Mutating a minibinder against a Penicillium Cyanovirin-N domain-containing protein

Target, the Cyanovirin-N domain-containing protein: MHLGKTLALFCLSPGALSYVITAYRNDDCSGESKRVNVWDNTCRDTNIFATKSIRVEKYGGRHQKATFFTNNGCGTAVSARYAWWADGGDGSFKKGACLKFDHDIHAYGSVSS

Starting binder: QSLFEKLMKMMERRMNKDAKKLFRKMPRKLKMKYFRKLVRLLLKSGGDPDDIFHKVISEMMKEFKAELAAQ

A model of the two together, with the target as the first chain:
Amino acid sequence: MHLGKTLALFCLSPGALSYVITAYRNDDCSGESKRVNVWDNTCRDTNIFATKSIRVEKYGGRHQKATFFTNNGCGTAVSARYAWWADGGDGSFKKGACLKFDHDIHAYGSVSS
Amino acid sequence: QSLFEKLMKMMERRMNKDAKKLFRKMPRKLKMKYFRKLVRLLLKSGGDPDDIFHKVISEMMKEFKAELAAQ
Repeated sequence: MHLGKTLALFCLSPGALSYVITAYRNDDCSGESKRVNVWDNTCRDTNIFATKSIRVEKYGGRHQKATFFTNNGCGTAVSARYAWWADGGDGSFKKGACLKFDHDIHAYGSVSS
Repeated sequence: QSLFEKLMKMMERRMNKDAKKLFRKMPRKLKMKYFRKLVRLLLKSGGDPDDIFHKVISEMMKEFKAELAAQ
């Protein structure tokens, strides 16, 4: 039941949306890792490493997409190598699972409608 | 080059492509509002500068998108 959270959203907080991941150097959620907030409307390609897997730590918002790119500088959502609903709606972007990429990821993005 | 111009370039570098387009249309008053917030947060101790830049960008974009939708 999310009634309390719904009421907090009615206060129209101007706060930004983010999702939180732990990024891993290896493709099995092992090795070097970094917890990263990925804020909406940004491209995070600094102070990270080539990423082969992630775990979702905190979901993003209802209309937010988590996007992952094989090169720096995030393009549009259409150019993302991987894109999922950041709120877990797809089922693939899910807390508890290790999400393996078939390519090295060099940028994490977030877009919303 | 002023601090305002430096921080605006650093913010733009961290935006995705669509956000950069919106940023270029954004009124100077809104840019100045979030410049002041960015400076305030960067002067506080203990924060990760990457997180601070990205959070401020996201807040600014949410506000600007809301203003555009209200037209």

All structures and binding outcomes described here come from computation, not measurement.

1. Q: What does M15E/M61V/K62R/K65R do to the starting binder, the first incumbent? A: Predicted affinity falls. Val61 and Arg65 still engage target Asn41, and Arg65 adds a hydrogen bond to target Ser112, but Arg62 loses one to target Gly15. Flanking Glu15, binder Arg14 and Asn16 lose their backbone hydrogen bonds with target Cys43 and Asn41, plausibly the greater cost.

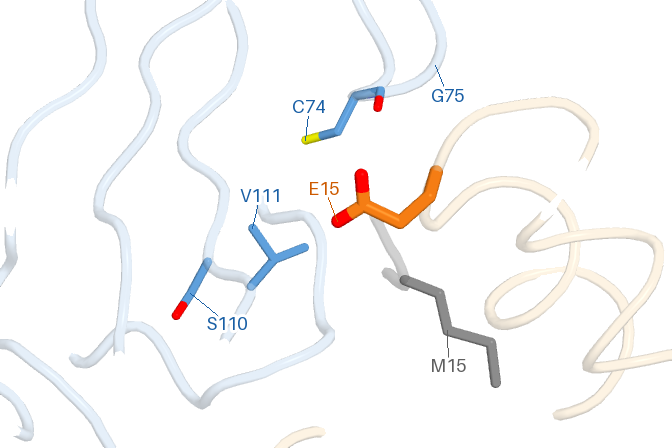
M15E near target Cys74, Gly75, Ser110 and Val111, with the old side chain overlaid in gray, the new one orange and target residues blue. Only one of the repeated predictions is pictured each time, with dashes for its possible hydrogen bonds; the description keeps to bonds found in a majority of the models.

2. Q: How does K17T/K55T compare with the incumbent? A: It is predicted to bind far more weakly. Binder Lys17 only grazes target Gly75, whereas Lys55 lies against target Trp39. Threonine may be too short to cover that ring, but the mutant cannot be placed reliably, and neither mutation is tested alone.

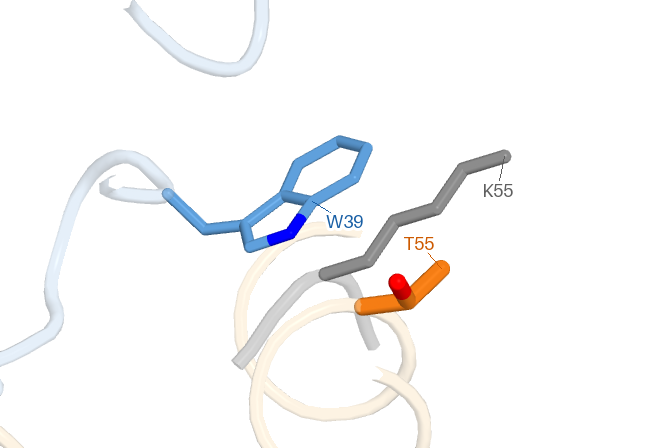
K55T beside target Trp39.

3. Q: What follows from E59D, in the binder's fourth helix? A: Predicted binding is reduced. Aspartate keeps the charge but is shorter, and glutamate's faint contacts with target Pro14 and Ala16 disappear. Binder Asp51 also loses its hydrogen bond to target Asn37, so the effect may be indirect.

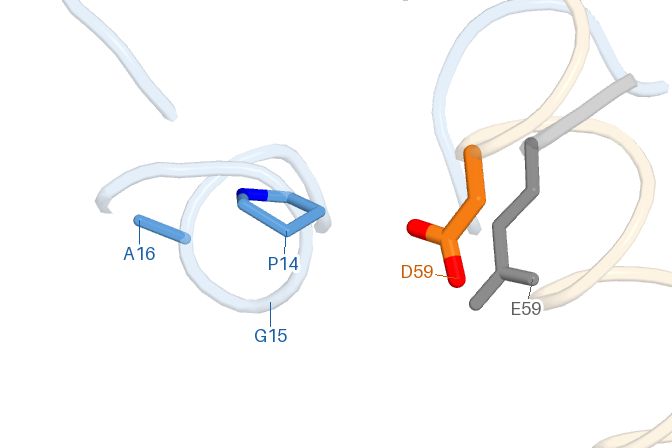
E59D near target Pro14, Gly15 and Ala16.

4. Q: How does D51Y/K55M fare? A: It comes out far behind in the prediction, with no dependable binding arrangement. In the incumbent, Asp51 hydrogen-bonds to target Asn37 and Trp39, and Lys55 rests on that same tryptophan. A bulky tyrosine may not fit where the small carboxylate sits.

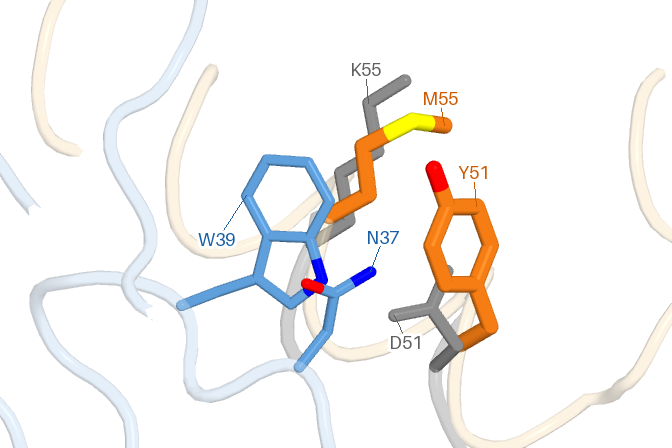
D51Y/K55M beside target Asn37 and Trp39.

5. Q: What is the effect of D18Y, in the binder's second helix? A: It is expected to reduce affinity. Neither aspartate nor tyrosine makes a lasting contact with the target here, so the contacts leave this result unexplained.

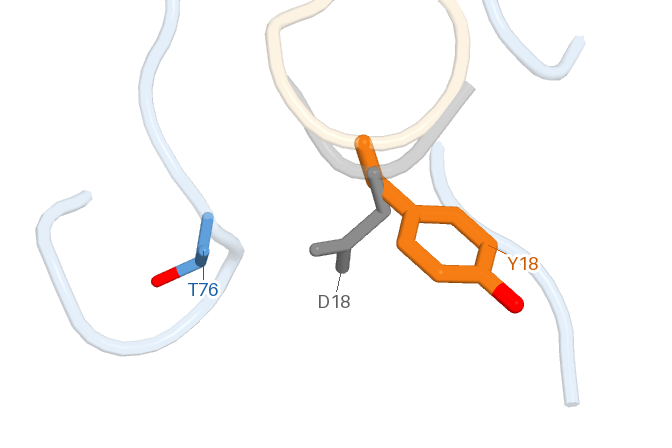
D18Y near target Thr76.

6. Q: What happens with the charge reversals D51K/E59R? A: Predicted affinity falls sharply, and the mutant's placement is uncertain. Binder Glu59 only skims the target, making position 51 the likelier cause: lysine cannot accept hydrogen bonds from target Asn37 and Trp39 as aspartate can.

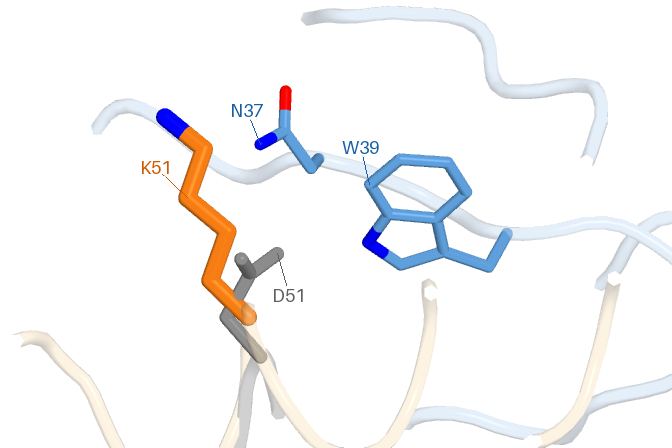
D51K, overlaid on the incumbent's pose, beside target Asn37 and Trp39.

7. Q: Where does R14G/N16S stand against the incumbent? A: Far behind in the prediction, without a trustworthy complex. The incumbent's Arg14 and Asn16 pair with the target strand at Cys43 and Asn41, and Asn16 also bonds to the backbone of target Ser110. Flexible glycine may loosen this segment, while serine may fall short of asparagine's reach.

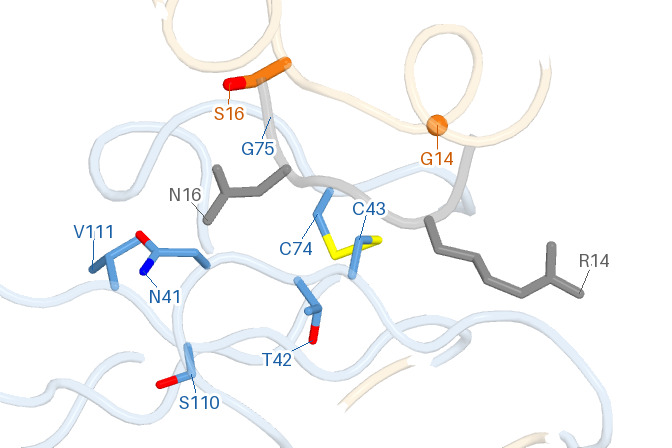
R14G/N16S, overlaid on the incumbent's pose, near target Asn41, Thr42, Cys43 and Ser110.

8. Q: What does K62Q do? A: Predicted binding is essentially unchanged. Binder Lys62 hydrogen-bonds to the backbone of target Gly15, while glutamine merely brushes target Pro14. That bond and the positive charge appear dispensable.

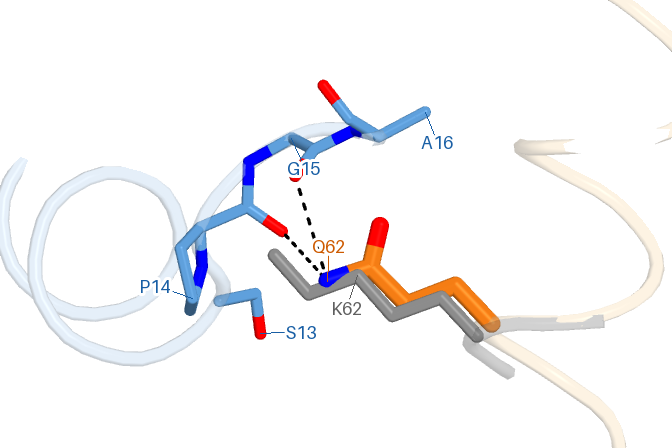
K62Q near target Ser13, Pro14, Gly15 and Ala16.

9. Q: How does K17P/L43K compare? A: It is predicted to bind more tightly and becomes the incumbent. Where binder Lys17 grazed target Gly75, Pro17 nestles against target Cys74. Proline offers a nonpolar ring and may steady the start of the second helix. Binder position 43 has no persistent target contact either way, so proline is the likelier contributor, though it is not isolated. The gain comes despite lost hydrogen bonds from binder Asp51 and His54 to target Asn37 and Cys43, respectively.

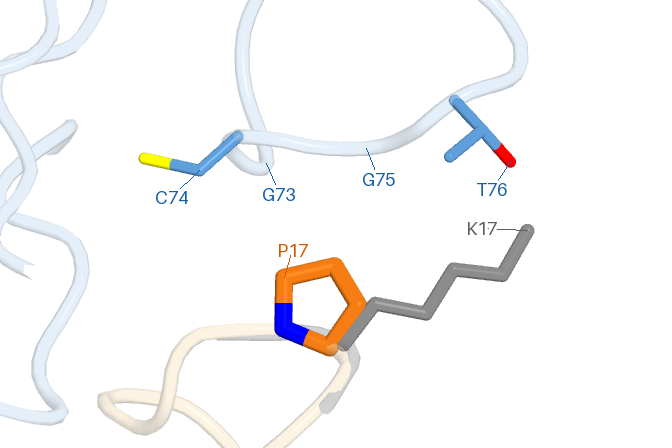
K17P beside target Gly73, Cys74, Gly75 and Thr76.

10. Q: What comes of R14Y/H54R/E59A/K65E? A: Predicted binding is greatly reduced. Tyr14 preserves the backbone bond with target Cys43. Arg54 gains hydrogen bonds but brings its positive charge close to target Arg44, probably a repulsive pairing. Glu65 loses lysine's bond to target Asn41, the binder shifts, and its Arg13 salt bridge with target Asp45 breaks. No single mutation can be blamed.

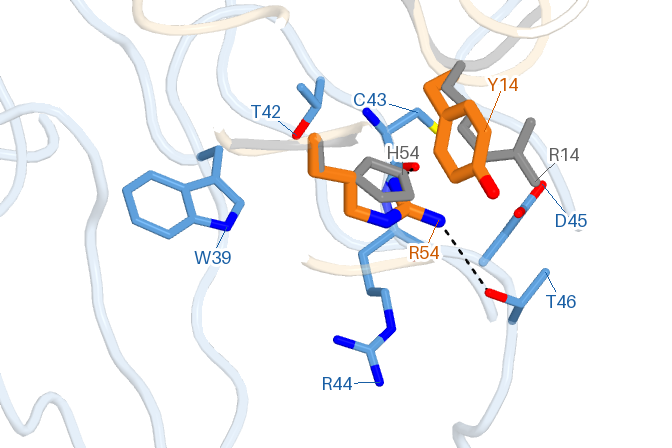
R14Y/H54R near target Trp39 and Thr42 through Thr46, with the old binder overlaid on the new pose.

11. Q: How does R13K/N16L/A19V/D51N fare? A: It is predicted to bind more weakly. Val19 and Asn51 retain their predecessors' contacts, but Lys13 drops the salt bridge to target Asp45. Leu16 gains packing against target Thr42, Cys74 and Val111 while giving up hydrogen bonds to target Asn41 and Ser110. The added nonpolar contact apparently fails to repay the polar losses.

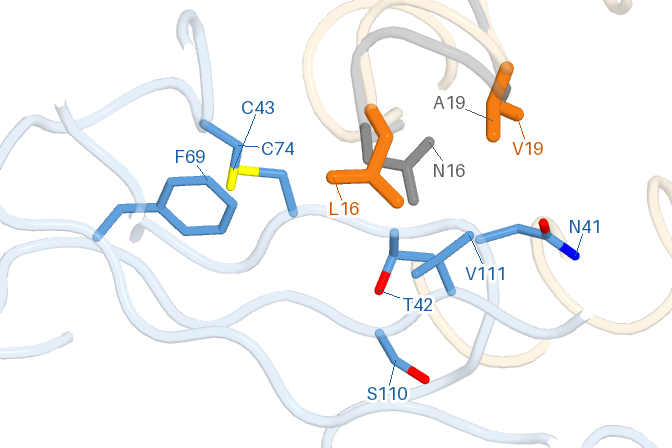
N16L/A19V near target Asn41, Thr42, Cys74, Ser110 and Val111.

12. Q: What is the effect of K55M/S58A/K62E/E63D? A: Predicted affinity rises, and this mutant becomes the incumbent. Met55 and Ala58 keep the contact with target Trp39, and their nonpolar side chains plausibly suit its ring. Ala58 lies against target Asp40 in place of serine's hydrogen bond. Binder Ile57 now reaches target Asn41, and binder Lys65 adds a bond to target Ser112. Together these changes seem to outweigh placing Glu62 near the like-charged target Asp40; Asp63 stays off the interface. Methionine's acceptance here also points toward D51Y as the trouble in mutant 4.

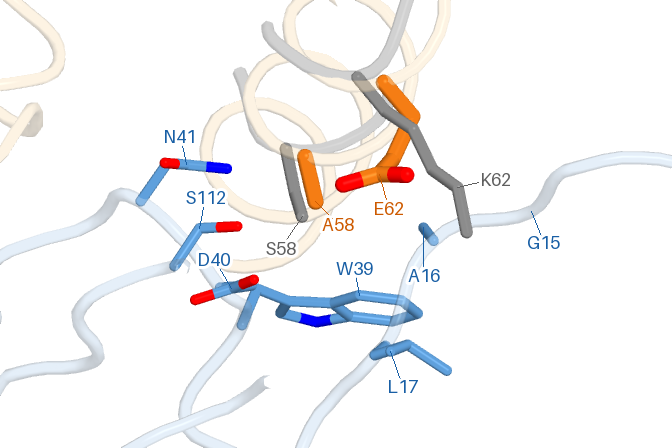
S58A/K62E near target Leu17, Trp39, Asp40 and Asn41.

13. Q: What does E59L do? A: It is expected to enhance affinity and is carried forward. Binder Glu59 has no stable contact in the incumbent, whereas leucine lightly touches target Leu17, and binder Asp51 regains its bond to target Asn37. Given the setback with aspartate, this edge of the interface may prefer a longer nonpolar side chain.

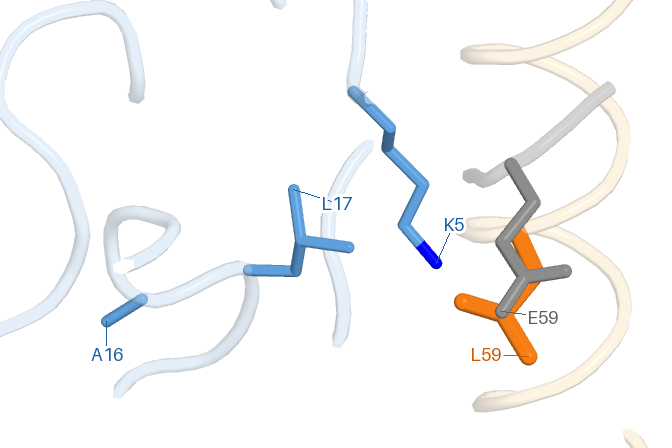
E59L near target Lys5, Ala16 and Leu17.

14. Q: Where does M15Y/H54W/M55Y/K65S stand? A: Predicted affinity drops steeply, and no reliable complex emerges. The incumbent's His54 fits among target Trp39, Thr42 and Arg44, with Met55 alongside, so larger rings may crowd the site. Ser65 may also miss lysine's bonds to target Asn41 and Ser112, while Tyr15 replaces a methionine that only skirts the strand. These effects cannot be separated.

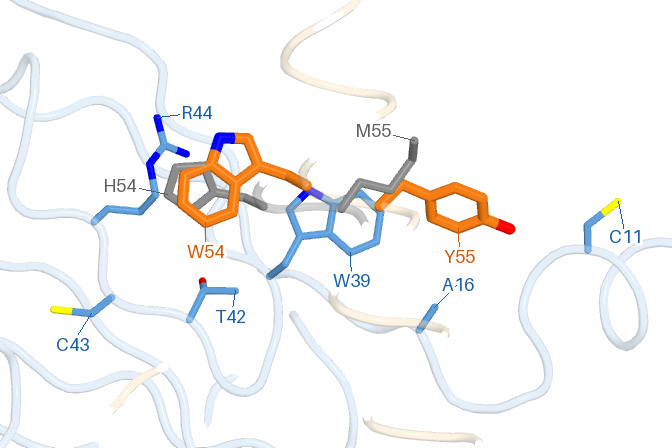
H54W/M55Y near target Trp39, Thr42, Cys43 and Arg44.

15. Q: What follows from R13E/D51G? A: The mutant comes out behind in the prediction. Glu13 cannot form arginine's salt bridge with target Asp45, and Gly51 has no side chain to bond with target Asn37 and Trp39. Binder Asp50 also loses its salt bridge to target Arg44. A new contact between binder Ala58 and target Leu17 evidently does not compensate.

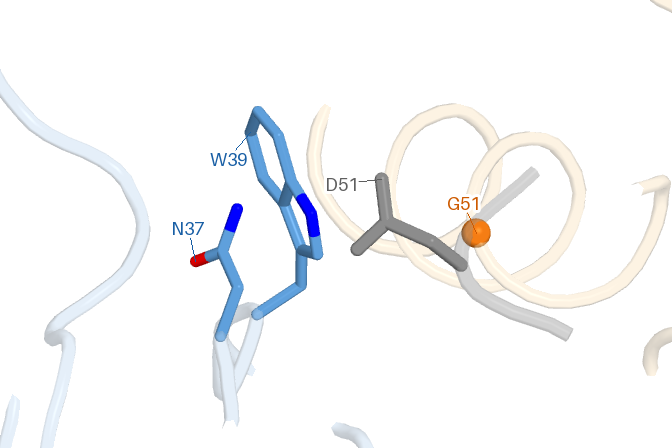
D51G beside target Asn37 and Trp39.

16. Q: How does D51L compare? A: It is predicted to bind much more weakly. Leucine resembles aspartate in shape but cannot hydrogen-bond through its side chain, and it makes only glancing contact with target Asn37 and Trp39. This single mutation is the clearest evidence that the position needs a polar acceptor.

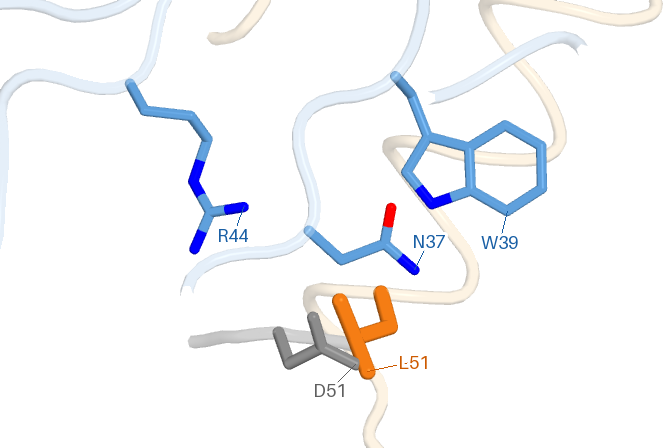
D51L beside target Asn37, Trp39 and Arg44.

17. Q: What happens with R13N? A: Predicted binding is about the same, and the incumbent stays. The salt bridge to target Asp45 disappears with nothing in its place, suggesting that it contributes little. Its loss alone is therefore unlikely to explain mutants 10, 11 and 15.

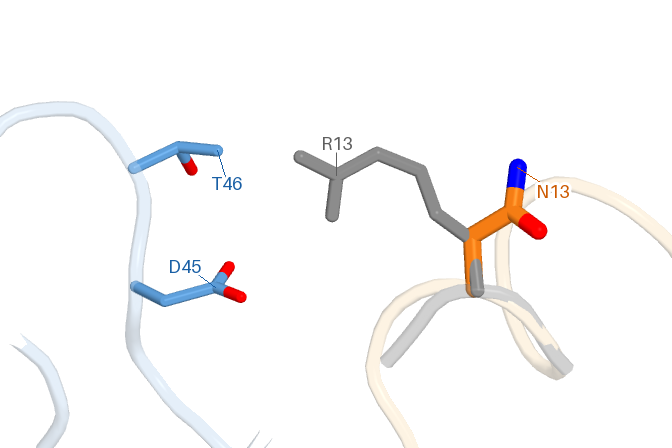
R13N near target Asp45 and Thr46.

The best design carries K17P/L43K/K55M/S58A/E59L/K62E/E63D. Its interface is modelled with confidence, and it is predicted to bind far more tightly than the starting binder.

Final binder: QSLFEKLMKMMERRMNPDAKKLFRKMPRKLKMKYFRKLVRLLKKSGGDPDDIFHMVIALMMEDFKAELAAQ

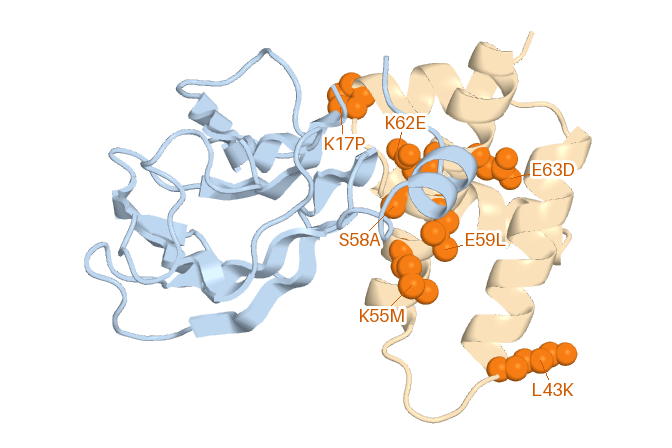
The final complex, with the target pale blue, the binder pale orange and side chains that differ from the start as orange spheres.

The predictions favor a binder that follows the target strand from Asn37 to Arg44. Binder position 51 wants a small hydrogen-bond acceptor, such as aspartate, facing target Asn37 and Trp39. Binder His54, Met55 and Ala58 cover that tryptophan, while binder Asp50 pairs with target Arg44. Around target Asn41, the binder's Ala19, Ile57 and Met61 supply nonpolar packing and its Lys65 donates a hydrogen bond. Backbone pairing through binder positions 14 and 16 is also favored, as are leucine at 59 and, probably, proline at 17 against target Cys74.

The predictions tolerate neutral polar replacements at binder positions 13 and 62. They strongly disfavor leucine at 51. On the less certain evidence of combined mutations, they also argue against tyrosine, lysine or glycine at 51, arginine or tryptophan at 54, threonine or tyrosine at 55, and changes that loosen the backbone pairing with the target strand.